Target sequence: MNKVLVLLVLLFLSTFSWAQKDIDFTYEFNRDDSNPNIVNVTAEIINNLSEDIYFLSESCNELDYYLTTTSDSAEILILIHCNATFPKKIELKANSSYEFETIIKLNGDIKKVGLNLNLVKLKGGAEVEGKLIDAIIKANTESTLMLEGPIKKMK

Starting binder sequence: MSQEELLKEIVEDLKKLSPEELDELSEYLDELSPEAYERLSDRVKEFYEKSRKKIKKTFNLPPKYADLAVDNFLYDEAEEIREERENQ

Computed backbone of the complex, before any changes:
Amino acid sequence: MNKVLVLLVLLFLSTFSWAQKDIDFTYEFNRDDSNPNIVNVTAEIINNLSEDIYFLSESCNELDYYLTTTSDSAEILILIHCNATFPKKIELKANSSYEFETIIKLNGDIKKVGLNLNLVKLKGGAEVEGKLIDAIIKANTESTLMLEGPIKKMK
Amino acid sequence: MSQEELLKEIVEDLKKLSPEELDELSEYLDELSPEAYERLSDRVKEFYEKSRKKIKKTFNLPPKYADLAVDNFLYDEAEEIREERENQ
Repeated sequence: MNKVLVLLVLLFLSTFSWAQKDIDFTYEFNRDDSNPNIVNVTAEIINNLSEDIYFLSESCNELDYYLTTTSDSAEILILIHCNATFPKKIELKANSSYEFETIIKLNGDIKKVGLNLNLVKLKGGAEVEGKLIDAIIKANTESTLMLEGPIKKMK
Repeated sequence: MSQEELLKEIVEDLKKLSPEELDELSEYLDELSPEAYERLSDRVKEFYEKSRKKIKKTFNLPPKYADLAVDNFLYDEAEEIREERENQ
């Protein structure tokens, strides 16, 4: 095998490695033994890019407000409603993951559910200060990142 | 209408609330309970719900985040107006 063929194989392998999703979203469900209508969620956003990415959040809750489920019978449980919140920047470093927890409340007998995460992206280096609504305007709310998680069974 | 123009319009309408009406709204936004909501006068409820509808239509946000953004915005602006009235 000559050096050109070896180089082409290496280039192919590196491009194949980069074919995975730029940003992945996944989770595990753990149903509460004492309350079967409560499902604990450990979730993860994975940055497969070689560059840092940034999301707009707020000081009281980080990501719960960005989550939805695939079922009207499953809702994200917000325990604390906070009126005096400030904008916050979440950094997801290159080739790293961001881990968070949330809770699903079941309002019916459902067998499976997925989560969708609709994030507000910040341009790199953007400052977040002042009022939350002004930070949202600066972020240009049409610059969102929709992450669809896998549909998973509940026991 | 731009997001900034909408917010300015809402602030102008907020300034039209009486001191009592502004206190009602601020108390609700500080408590965020069904009981506090039911204490709102019909006029304050109408203003609040109209403002929510306009922001949610104009800002492309996840529903619950839009609700947070509206409540936070009105809370901050009402506080600023009350402080201005107290300093006069």

The target is a Bacteroidota protein containing an auto-transporter adhesin head GIN domain, and the binder is an 88-residue minibinder. All structures and binding changes here are computed predictions, not observations.

The target's site includes a hydrophobic helical patch (L132, I133, I136, I137) beside K131, two helical tyrosines (Y65, Y66), the strand residue E58 and a loop from H81 to T85. The binder meets it mainly with helix 5 and the preceding loop. Each round mutates the baseline, the best design so far.

## Round 1: L68H

L68H leaves the binder's predicted hold on the target looser. In helix 5, L68 packs against target E58, Y65 and L132. Histidine keeps E58 and Y65 and hydrogen-bonds to E58, but gives up L132, while binder K64 loses target Y65. Here the new bond apparently does not repay the lost packing.

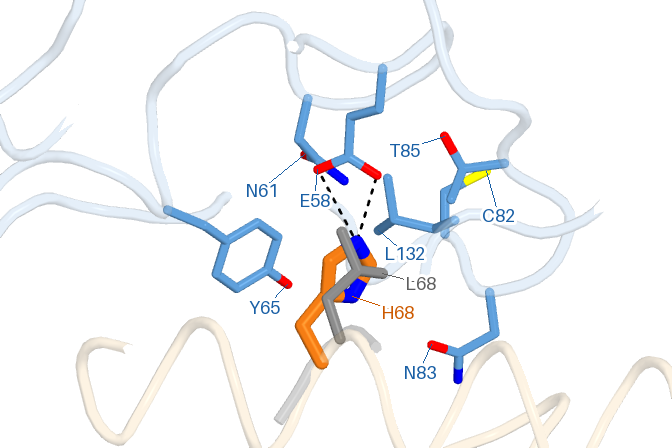
L68H near target E58, Y65 and L132, with the old side chain gray, the new one orange and target residues blue. Each close-up shows one of several predicted models, with close polar atoms joined by dashes; only those that persist from model to model count as bonds in the text.

## Round 2: P62R and E80R

Modeling suggests that, with P62R and E80R, the binder loses much of its affinity. No reliable pose emerges. In the baseline, loop residue P62 rests on target Y66 and N118, and E80 in helix 5 forms a salt bridge with target K131. Arginine could crowd the first spot and repel the lysine at the second, but the effects cannot be separated.

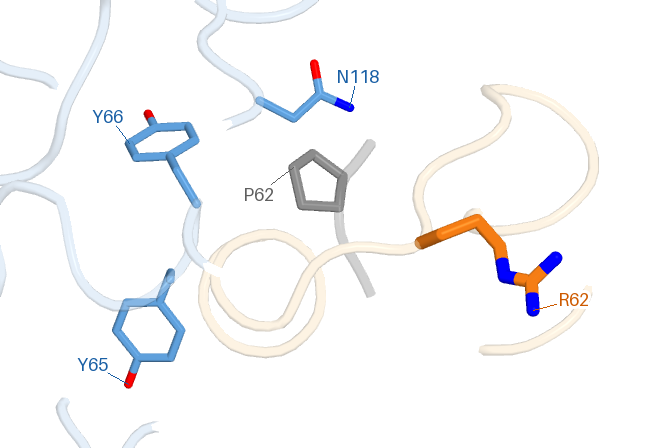
P62R laid onto the baseline pose, near target Y65, Y66 and N118.

## Round 3: D30R and A69W

The D30R/A69W variant's predicted affinity falls sharply. Binder D30, in helix 2, only grazes target N83, and A69, in helix 5, lies just against target L132, I133 and I136. The variant cannot be placed with confidence. Tryptophan may be too large for that gap, though the charge reversal could also contribute.

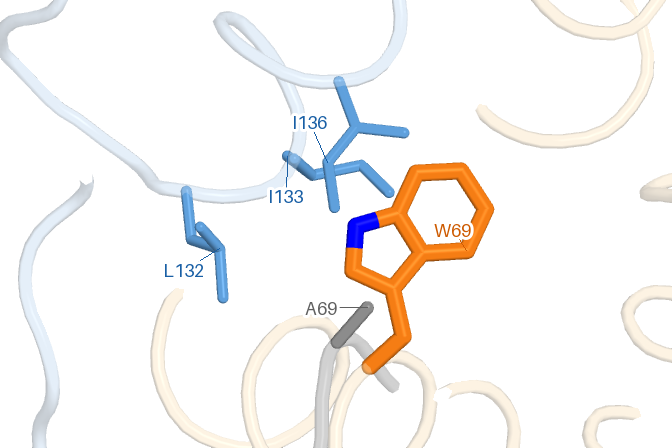
A69W beside target L132, I133 and I136.

## Round 4: I55F and P62A

I55F with P62A tightens the predicted hold. In helix 4, I55 has no consistent target contact, whereas phenylalanine reaches target I133, plausibly extending the hydrophobic interface. A62 keeps target Y66 but lets go of N118. Binder Q3, N72 and Y75 also lose contacts with target I137, T85 and N83, respectively. Neither mutation can be credited alone, and both enter the baseline.

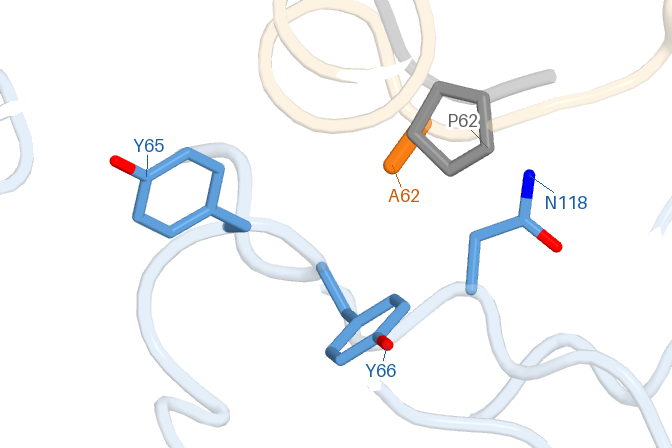
P62A near target Y65, Y66 and N118.

## Round 5: F59Y and L68I

With F59Y and L68I, the model suggests a large loss of affinity. The binder's loop residue F59 covers target I133, I136 and I137, while L68 lies against target E58 and Y65. No dependable pose remains. A hydroxyl on the hydrophobic patch or a β-branched side chain in helix 5 could be responsible, as could the combination.

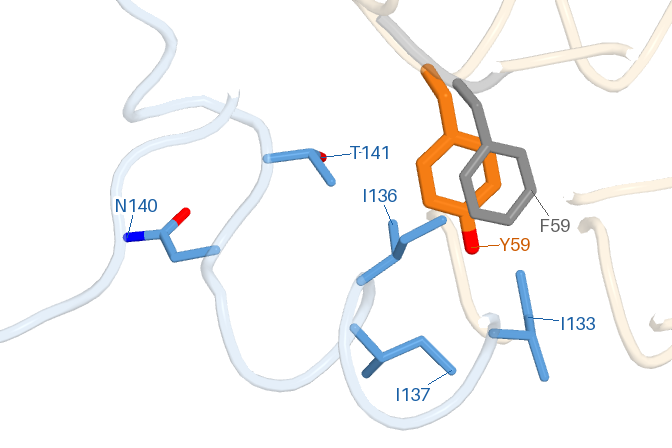
F59Y beside target I133, I136 and I137.

## Round 6: Y65M

The Y65M variant's computed affinity increases. In helix 5, both residues make a backbone-to-backbone hydrogen bond with the target's own Y65 and pack against target Y65 and Y66. Methionine trades target I136 for L132, and binder L32 gains target H81. A flexible, nonpolar chain may fit between the tyrosines and the leucine better than a rigid ring. M65 joins the baseline.

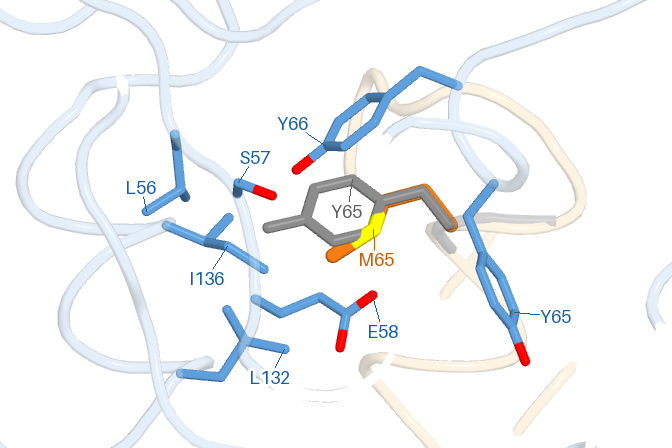
Binder Y65M among target Y65, Y66, L132 and I136.

## Round 7: A69P

A69P leaves the modeled hold far looser. Binder A69 only brushes target L132 and I136, yet the proline variant has no trustworthy pose. Proline lacks a backbone amide hydrogen and probably distorts helix 5, which carries much of the interface.

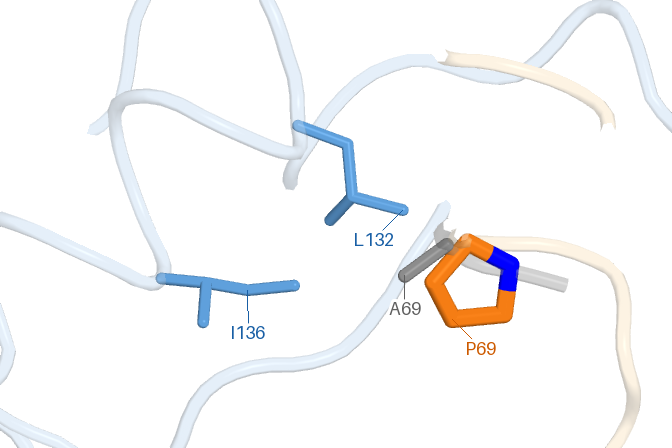
A69P laid onto the baseline pose, near target L132 and I136.

## Round 8: E80N

Modeling suggests that the binder roughly retains its affinity upon E80N. The salt bridge to target K131 becomes a glancing contact, and binder Q3 and L61 lose target T141. This charge pair seems dispensable, perhaps because binder E77 also pairs with K131. The baseline keeps E80.

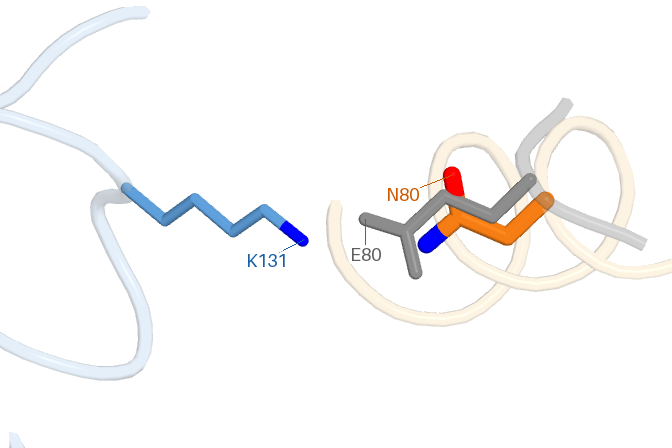
E80N beside target K131.

## Round 9: L32P and F59Y

The L32P/F59Y variant's predicted affinity is about the same. In a binder loop, L32 touches target H81 and N83, while proline keeps only H81. Y59 holds target I136 but loses I133 and I137, and binder Y75 gains target A84. Tyrosine at 59 is thus tolerated in this setting, so it may not explain round 5 alone. The baseline stays.

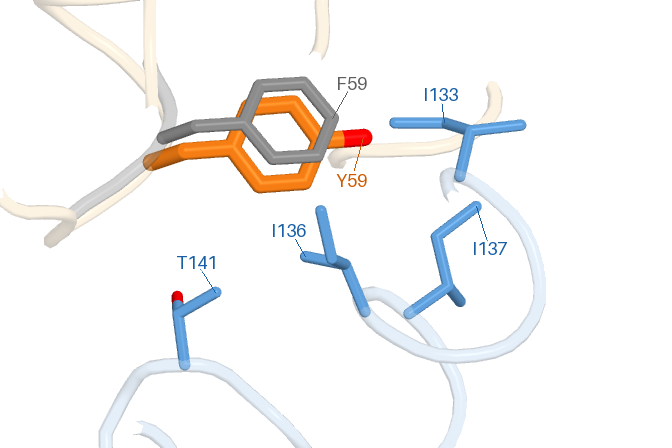
F59Y near target I133, I136, I137 and T141.

## Round 10: L32A and L68I

L32A with L68I loosens the predicted hold. A32 loses target H81 and N83. I68 keeps target Y65 but not E58, which binder M65 now touches. Both variants containing I68 fare poorly, hinting that β-branching suits this helical position badly, though neither isolates it.

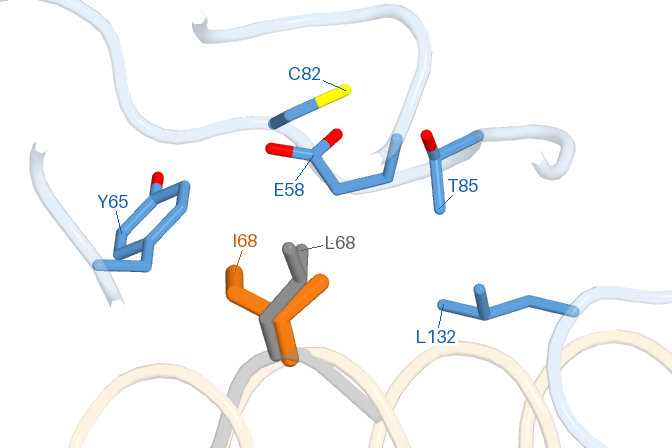
L68I near target E58, Y65 and L132.

## Round 11: A62L

Upon A62L, the model suggests that the binder loses much of its affinity. Alanine sits against target Y66, whereas leucine yields no reliable pose. Together with the arginine variant, this suggests room for only a compact residue, such as alanine or proline.

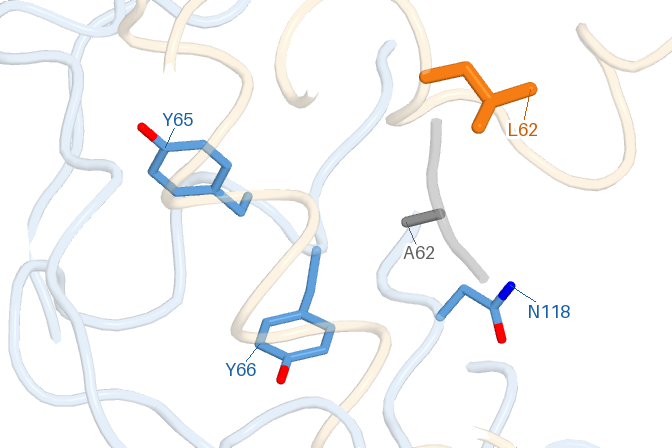
A62L laid onto the baseline pose, near target Y65, Y66 and N118.

## Round 12: F59E and A69W

The F59E/A69W variant's computed affinity drops steeply, and its placement is uncertain. Glutamate would put a charge where binder F59 covers target I133, I136 and I137. Tryptophan again adds bulk where A69 skims target L132 and I136. Either could disrupt the interface.

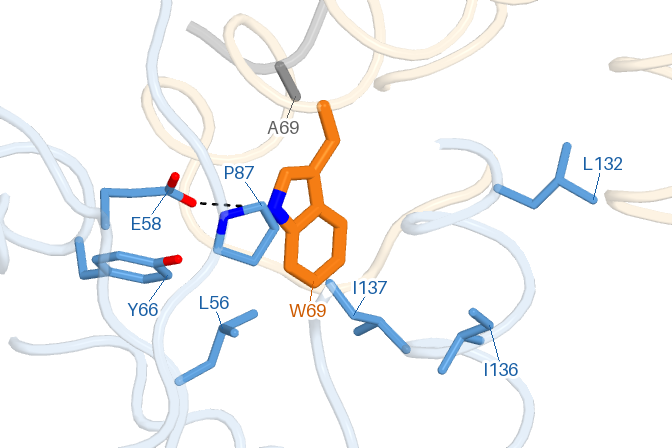
A69W near target Y66, L132, I136 and I137.

## Round 13: N72L

N72L leaves the predicted hold looser. From helix 5, N72 hydrogen-bonds to the backbone of target N83 and touches T85. Leucine merely packs against N83. Binder L7 and N60 gain target I137 and T144, but L32 and L61 lose H81 and T141, and E77 loses its K131 salt bridge. The exposed loop backbone probably favors a polar partner.

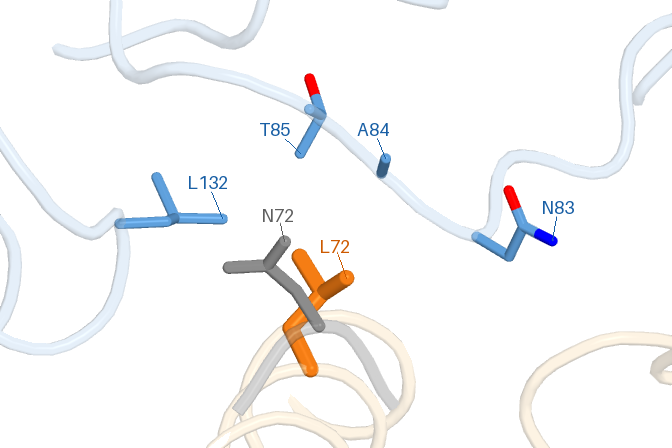
N72L near target N83, A84, T85 and L132.

## Round 14: L32G and L68H

Modeling suggests that the binder gains affinity with L32G and L68H. Glycine gives up target N83 and scarcely reaches H81, but nearby binder L29 gains a backbone hydrogen bond to H81. H68 keeps leucine's packing on target E58 and Y65 and hydrogen-bonds to both. Binder N72 and Y75 gain target L132 and A84, while K64 loses I78.

Histidine was unfavorable in round 1, so its effect seems to depend on its surroundings. Glycine may let the binder settle against the target loop, but positions 55, 62 and 65 have also changed since then. Both mutations enter the baseline.

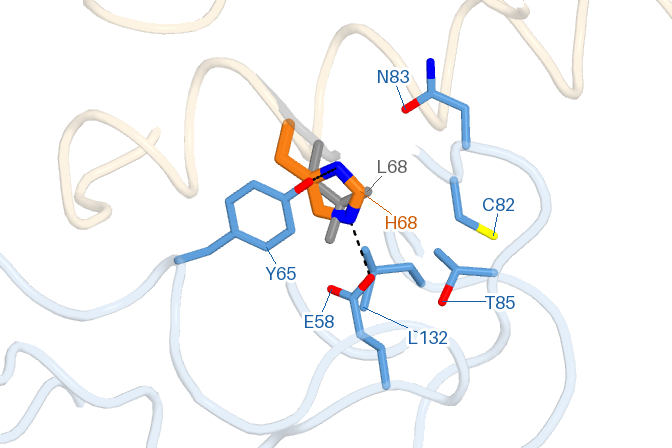
L68H among target E58, Y65, N83 and L132.

## Round 15: M65Y

The M65Y variant's predicted affinity decreases greatly. The restored tyrosine hydrogen-bonds to target Y66 and packs on Y66 and I136, but loses L132 and both the packing and the backbone bond with target Y65. Binder A62 shifts from target Y66 to N118, P63 loses T68, and K64 gains a bond to the backbone of target L67. The ring appears to displace this stretch of the binder, and methionine stays, in agreement with round 6.

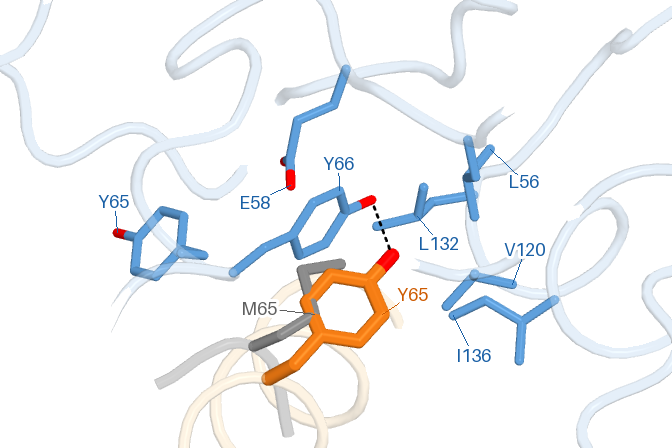
Binder M65Y among target Y65, Y66, L132 and I136.

## The resulting design

The best design comes from round 14 and carries L32G, I55F, P62A, Y65M and L68H. It is predicted to bind far better than the start, with a confidently modeled interface.

Final binder sequence: MSQEELLKEIVEDLKKLSPEELDELSEYLDEGSPEAYERLSDRVKEFYEKSRKKFKKTFNLAPKMADHAVDNFLYDEAEEIREERENQ

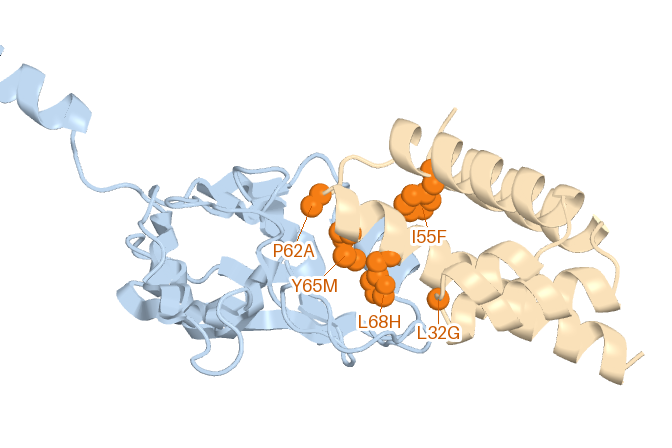
The final complex, with the target pale blue, the binder pale orange and side chains that differ from the start as orange spheres.

## What the target wants

The predictions favor nonpolar cover for target I133, I136 and I137, supplied by binder L7, F55, F59, L61 and F73. Near the target's tyrosines, they favor a compact residue at binder position 62 and methionine over tyrosine at 65. Histidine at 68 can bond to target E58 and Y65, though it appears in an improved design only alongside G32 and the earlier mutations. Binder N72 and the L29 backbone supply hydrogen bonds to the target's H81–T85 loop. Binder E77 and E80 pair with target K131, although E80 can become asparagine at little predicted cost.

The predictions disfavor long side chains at 62, proline at 69 and leucine at 72. Tryptophan at 69, glutamate at 59, isoleucine at 68 and arginine at 30 or 80 also look risky, but each was tried only alongside another mutation.